# Side-chain changes in a nanobody against a bacterial transcriptional regulator

Target, a bacterial transcriptional regulator or one domain of it: MTKEDAGSPPAGEGEKTPLIEYPSVYTFKVMGAQGAGFVEHVRELFKRFLGTELSPDSIREQPSSKGKYVSLSVSVYLLSEEQRRAIYDGLHKDERVIYYL

Starting nanobody: QVQLQESGGGLVQPGSSLRLSCAASGFTFSDNRMHWVRQAPGKGPEWVSSISYSSKYINYATSVKGRFSISRDNPSKTLYLQMNSLRPEDSAVYYCAAQVLDFDSDYGGVTHYRGQGTQVTVSS

Predicted complex (target, then binder):
Amino acid sequence: MTKEDAGSPPAGEGEKTPLIEYPSVYTFKVMGAQGAGFVEHVRELFKRFLGTELSPDSIREQPSSKGKYVSLSVSVYLLSEEQRRAIYDGLHKDERVIYYL
Amino acid sequence: QVQLQESGGGLVQPGSSLRLSCAASGFTFSDNRMHWVRQAPGKGPEWVSSISYSSKYINYATSVKGRFSISRDNPSKTLYLQMNSLRPEDSAVYYCAAQVLDFDSDYGGVTHYRGQGTQVTVSS
């Protein structure tokens, strides 16, 4: 199916995931309400996913210019597809996360 | 197959109220956060509101806070948007949307869905 088009509504529109060779650095994007310790919440959430602390530079915050939310880019050294899937499942289940990629 | 179907739009005067509904199927509604997004002609999509699967966390865009109220009914798999004190700038097609995990999909497990939309037009 091409990027667009004209006669058929798409069933969904998401970013296709390339084949990932492990180990590799993978970046999750995680969005939630601005303030109230959301960055710290995400850091603790990933600590649970990984079993170790993220490095200080693993989380990058995008400025909130227009709303009540913040977007965090979380870079993780992933060892396997199983680990990637477990992290996505954990993000999906966390109620403070508004959106993730 | 994921399906989202919005309804309840219409042509109304400023100050009016409307209640939008979104019927969902093809995924576990009670496991998924849900969103409302709107798009006015010639503009990009604008996020309106989000609600967590238990309704414990609710968020609104600044432009609608205090006037719009999002809710959900998990047993009936239905998402709602109560829109009060409507203004001409609220005119748009309103879509409900969800992210659905399916690791067997072409998108590596995370797919964004939205419905066909329902038109809201606010004019005097």

The site comprised a target helix bearing Arg84, Tyr88 and His92, the Asp94–Val97 loop and the Ile98–Leu101 strand, with peripheral contacts near Thr17 and Tyr69. The binder's CDR1 and CDR2 met the helix end and loop, while CDR3 lay against the helix and strand. Numbering is sequential along each chain and follows no antibody scheme. All structures and binding effects described here were computed rather than measured.

## 1. Gly108→Thr and His112→Lys

In the binder's CDR3, Gly108 made a backbone hydrogen bond to target Arg84, and His112 rested on target Tyr99. Per the model, binding after both changes moved neither up nor down appreciably, and the starting design remained the current lead. In a shifted pose, Thr108 kept the bond, which needs no particular side chain, while Lys112 found no lasting partner.

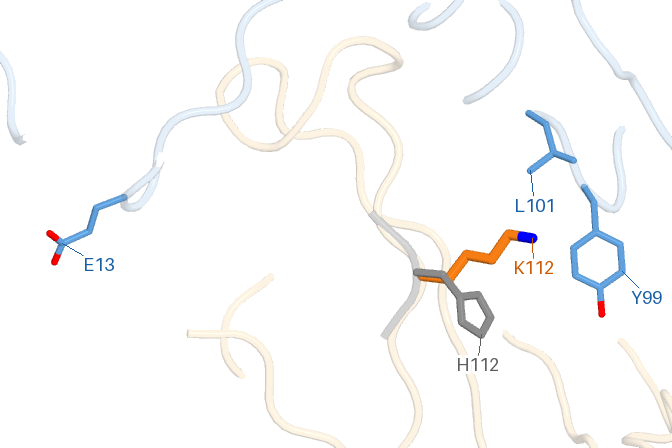
His112→Lys near target Glu13, Tyr99 and Leu101, with the old side chain gray, the new one orange and target residues blue. Only one of the repeated predictions is pictured each time, with dashes for its possible hydrogen bonds; the text goes by what most predictions agree on, which may be fewer bonds.

## 2. Tyr57→Ile

Tyr57 in CDR2 lay against target Glu95 and Arg96. With isoleucine present, the binder's hold was predicted to loosen, and the change was dropped. No reliable pose emerged, but a short, branched side chain may cover this loop less well than tyrosine's broad ring.

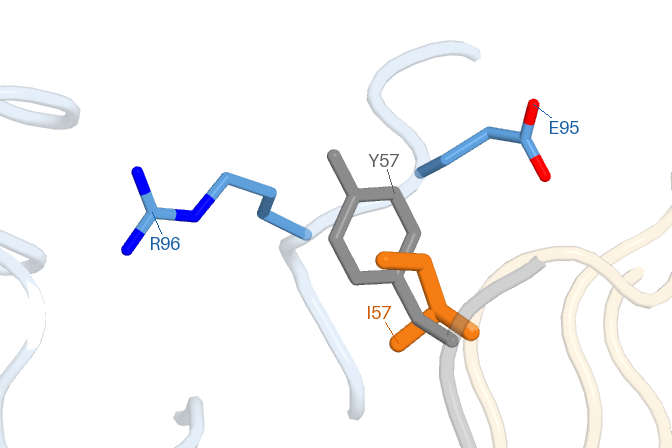
Tyr57→Ile beside target Glu95 and Arg96.

## 3. Leu101→Ala and Tyr107→Leu

In CDR3, Leu101 touched target Tyr88, His92 and Tyr100, while Tyr107 lay along target Gly14–Lys16 and made a backbone hydrogen bond to Thr17. With both changes, modelled binding appeared diminished, and neither was kept. The variant could not be placed confidently. Either smaller side chain could have cost packing surface.

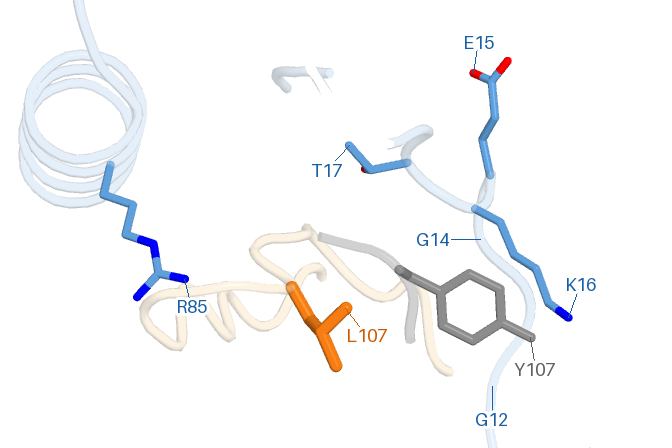
Tyr107→Leu, overlaid on the earlier pose, near target Gly14, Glu15, Lys16 and Thr17.

## 4. Leu101→Gly

This change removed the binder side chain lying among target Tyr88, His92 and Tyr100. It was a large predicted loss for binding and was discarded. Although the pose was uncertain, glycine probably left those rings uncovered and may have made CDR3 more flexible.

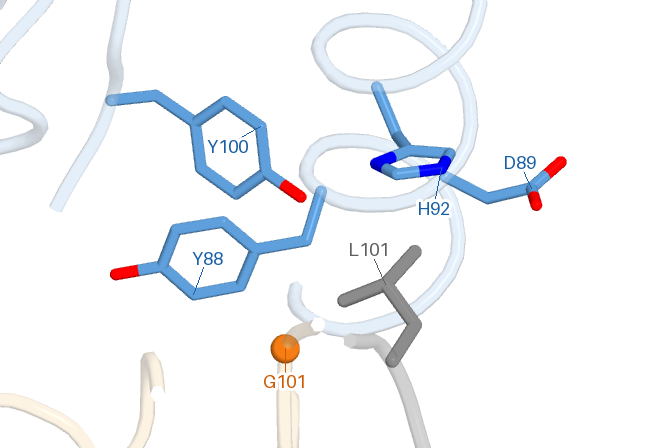
Binder Leu101→Gly among target Tyr88, Asp89, His92 and Tyr100.

## 5. Ser52→Arg and Phe103→Leu

Ser52 in CDR2 hydrogen-bonded to target Glu95, and Phe103 in CDR3 leaned on target Arg85 and Tyr88. Computed binding moved sharply downward from the current lead, which stood. No dependable pose was obtained. Arginine may have crowded the loop, or leucine covered the helix poorly, but the effects were not separated.

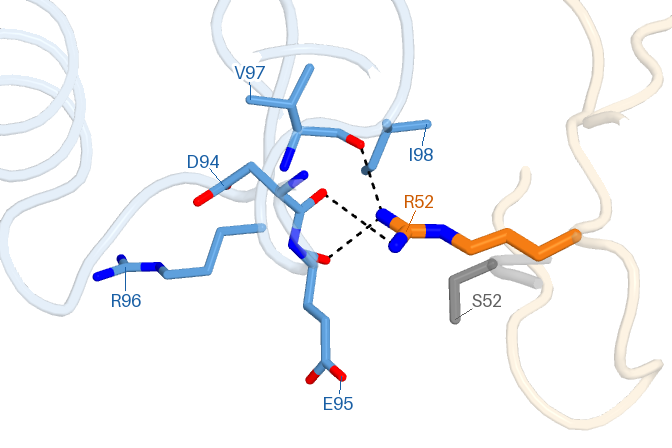
Ser52→Arg beside target Asp94 through Ile98.

## 6. Ser52→Lys

Here the binder serine bonded to target Glu95 was replaced alone. With lysine present, the hold was predicted to loosen greatly, so serine stayed. The model settled on no clear pose. A positive charge might seem suited to glutamate, but the close fit of a small hydroxyl group probably mattered more.

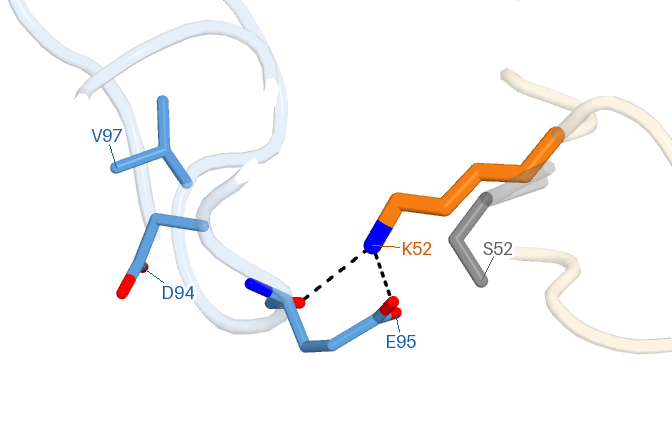
Ser52→Lys beside target Asp94, Glu95 and Val97.

## 7. Ser54→Gly and Tyr57→Phe

In CDR2, Ser54 hydrogen-bonded to target Glu95 through both backbone and side chain, and Tyr57 covered Glu95 and Arg96. With these changes, modelled binding appeared diminished, and the current lead stood. Gly54 only grazed Glu95, while Phe57 kept that contact but lost Arg96. The missing serine bonds were a plausible cause, though the tyrosine hydroxyl may also have mattered.

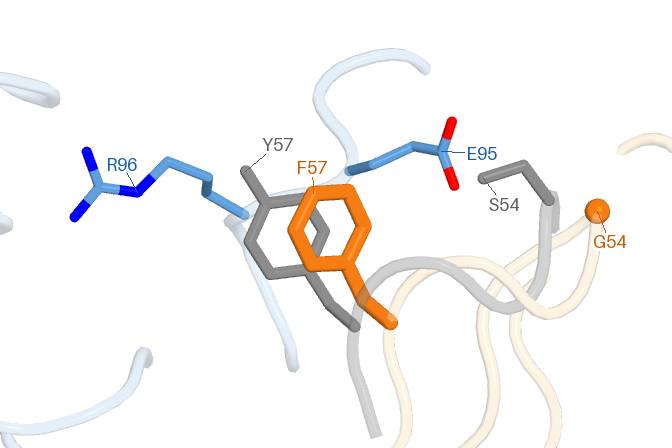
Ser54→Gly and Tyr57→Phe beside target Glu95 and Arg96.

## 8. Gly108→His and Val110→Pro

In CDR3, Gly108 offered only its backbone bond to target Arg84, and Val110 sat against target Tyr88 and Tyr100. The pair was a predicted gain for binding, and the variant became the current lead. In a shifted pose, His108 kept the backbone bond, touched target Thr17, Ile20, Tyr26 and Arg84, and hydrogen-bonded to Tyr26. Pro110 retained valine's partners. Either histidine's added reach or proline's stiffening of the loop could have helped.

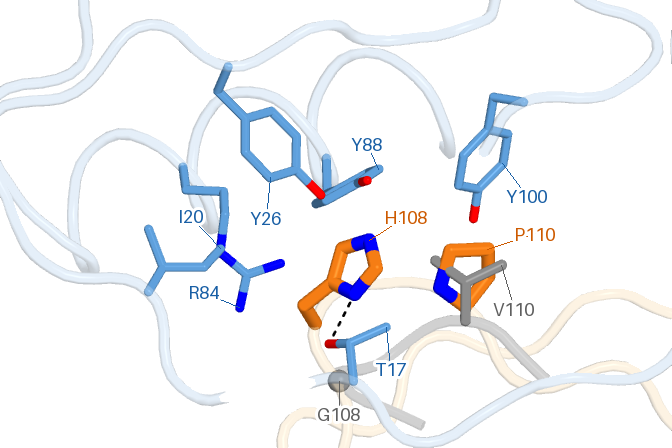
Gly108→His and Val110→Pro with target Thr17, Ile20, Tyr26, Arg84, Tyr88 and Tyr100.

## 9. Asn32→Tyr and Arg33→Leu

In CDR1, Asn32 hydrogen-bonded to target His92, and Arg33 to the backbone of target Leu91, His92, Asp94 and Val97. Per the model, binding moved steeply downward, and both changes were rejected. No trustworthy pose resulted. Carbonyl oxygens exposed at a helix end suit a positive hydrogen-bond donor, so leucine was a likely liability, although Tyr32 may have contributed.

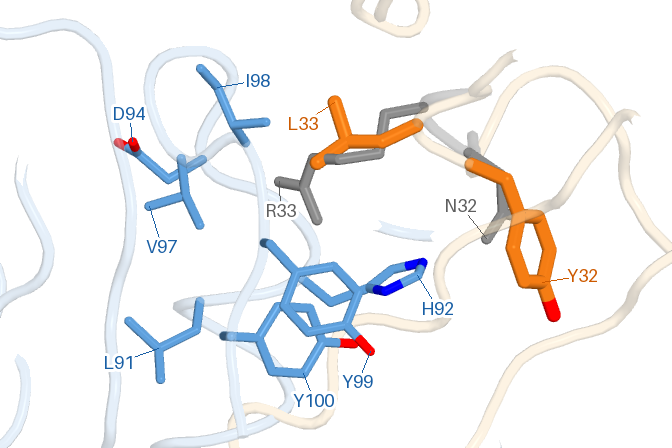
Asn32→Tyr and Arg33→Leu, overlaid on the earlier pose, near target Leu91, His92, Asp94 and Val97.

## 10. Ser52→Asp

This change replaced the binder hydroxyl bonded to target Glu95 with a carboxylate. The hold was predicted to loosen greatly, and serine was retained. The pose shifted, Asp52 made no stable contact, and binder Tyr53 and Ser54 also lost Glu95, probably through charge repulsion. With lysine also disfavored, the position seemed to need a small, neutral donor.

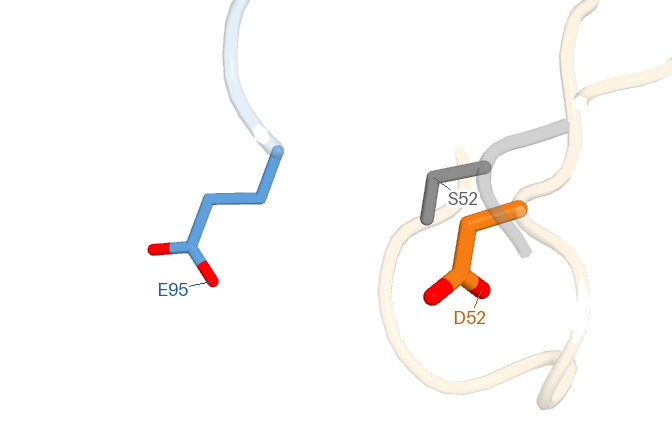
Ser52→Asp with target Glu95.

## 11. His108→Gly and His112→Glu

Binder His108 contacted target Thr17, Ile20, Tyr26 and Arg84, while His112 now rested on target Pro10. With both changes, modelled binding appeared enhanced, and this variant, still carrying Pro110, became the current lead. The pose shifted, Gly108 kept only the backbone bond to Arg84, and Glu112 hydrogen-bonded to target Tyr99. The new bond may have helped, and the extra contacts of His108 were apparently dispensable in this combination.

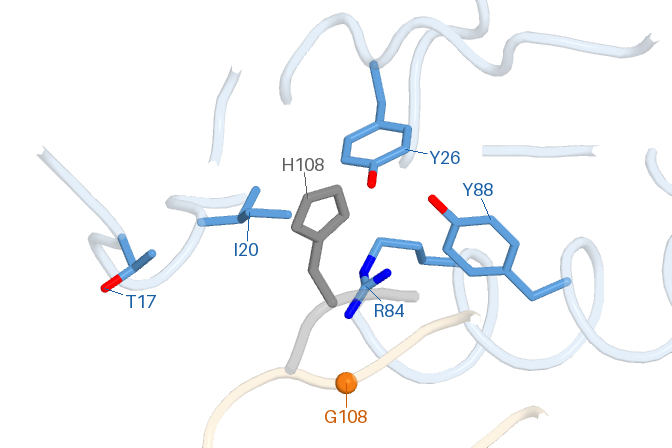
His108→Gly with target Thr17, Ile20, Tyr26, Arg84 and Tyr88.

## 12. Arg33→Lys

Binder Arg33 bonded to the backbone of target Leu91, His92, Asp94 and Val97 and pressed against His92, Val97 and Ile98. Lysine was a predicted gain for binding and joined the current lead. It kept those bonds while lying against target Glu95 and Val97. Binder Tyr53 gained a hydrogen bond to the target Lys93 backbone, and binder Trp47 reached target Tyr99, although Glu112 lost its bond there. The compact amine may have satisfied the same carbonyls while letting neighboring residues settle closer.

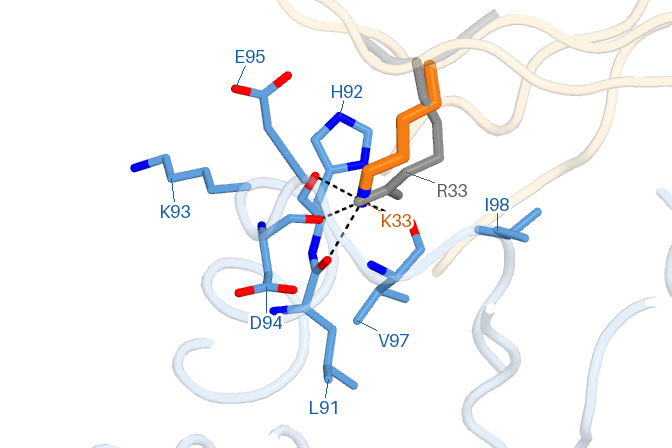
Arg33→Lys with target Leu91 through Glu95, Val97 and Ile98.

## 13. Lys56→Asp

Lys56 in CDR2 made only glancing contact with target Glu95. After the change, computed binding moved downward from the current lead, and lysine stayed. Asp56 put a negative charge near Glu95, likely turning a mild attraction into repulsion.

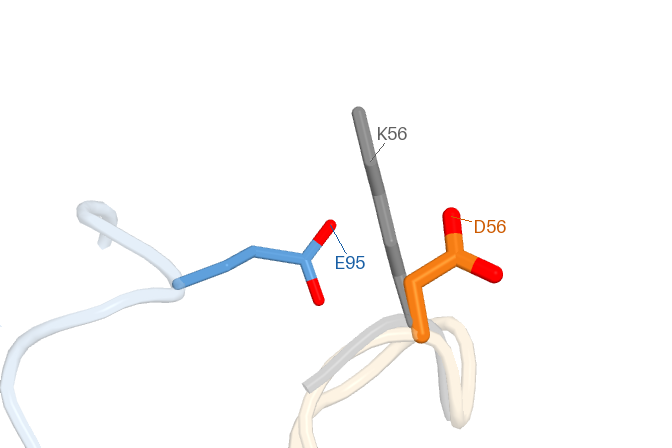
Lys56→Asp beside target Glu95.

## 14. Ser50→Met and Tyr113→Met

Ser50 in CDR2 brushed target Ile98, and Tyr113 in CDR3 by now had no regular partner. With both methionines present, the hold was expected to loosen, and neither was kept. Met50 packed against Ile98, as did binder Trp47, while Met113 stayed unengaged. Binder Asp31 lost its backbone bond to target His92, and Lys33 its packing against target Val97. The added bulk may have disturbed CDR1, though neither change was tested alone.

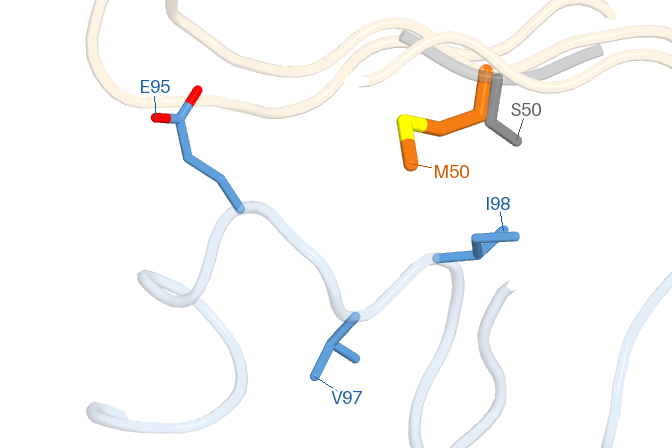
Ser50→Met with target Glu95, Val97 and Ile98.

## 15. Pro110→Val

Binder Pro110, lying against target Tyr88 and Tyr100, was returned to valine. Modelled binding appeared diminished, so proline was retained. Val110 touched the same residues in a shifted pose, so the contacts did not explain the difference. Proline probably helped by restraining the shape of CDR3.

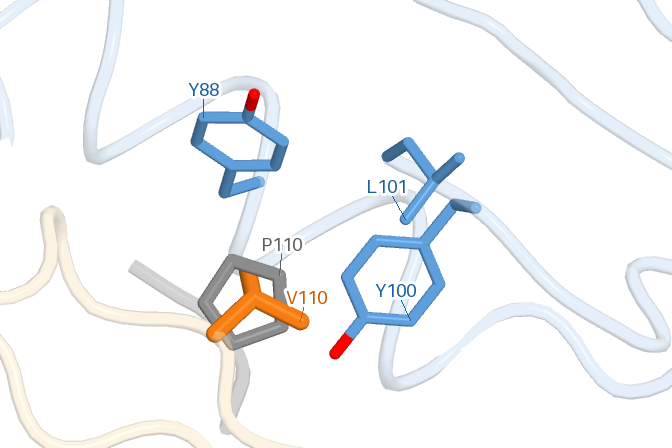
Pro110→Val with target Tyr88, Tyr100 and Leu101.

## 16. Glu112→Val

Binder Glu112 now only skimmed target Gly12 and Tyr99. Valine was a large predicted loss for binding and was not adopted. Val112 settled against Tyr99, but binder His35 and Trp47 lost that residue, and Trp47 also lost target Lys68. Glutamate's own contacts did not explain so large an effect, which may have arisen through these indirect losses.

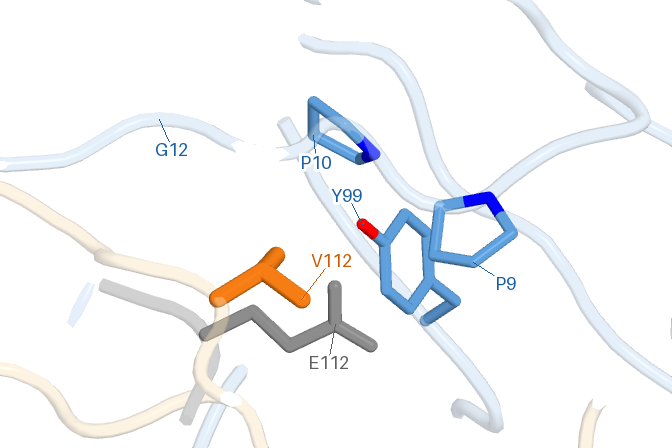
Glu112→Val with target Pro9, Pro10, Gly12 and Tyr99.

## The final design and what the target favored

The best design came from trial 12 and carried Arg33→Lys, Val110→Pro and His112→Glu. Its interface was modelled with confidence, and its predicted binding was far better than that of the starting nanobody.

Final sequence: QVQLQESGGGLVQPGSSLRLSCAASGFTFSDNKMHWVRQAPGKGPEWVSSISYSSKYINYATSVKGRFSISRDNPSKTLYLQMNSLRPEDSAVYYCAAQVLDFDSDYGGPTEYRGQGTQVTVSS

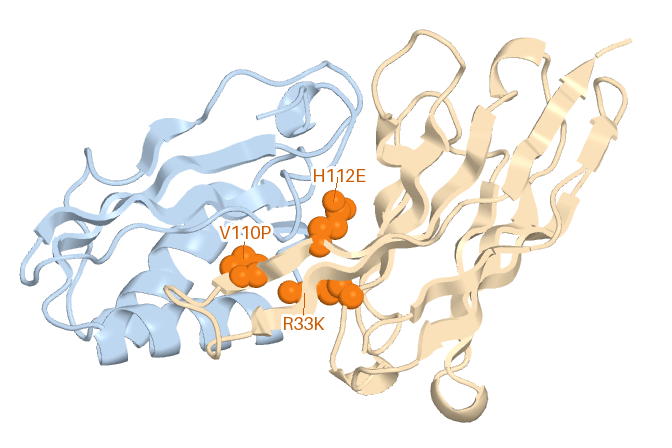
The final complex, with the target pale blue, the binder pale orange and side chains that differ from the start as orange spheres.

At the target's helix end and loop, the predictions favored a positive donor at binder position 33, lysine over arginine, facing the backbone carbonyls. Around target Glu95 they favored small, neutral Ser52 and aromatic Tyr57, probably supported by the hydrogen bonds of Ser54. Against target Tyr88 and Tyr100 they favored the binder's hydrophobic Leu101 and rigid Pro110, with glutamate preferred to valine at position 112. Binder Asn32, Phe103 and Tyr107 also lined the interface, but were changed only alongside other residues.

The predictions disfavored long or charged side chains at binder position 52, an acid at 56 and loss of the side chain at 101. Extra contacts were no guarantee of better computed binding, particularly where established ones were lost in exchange.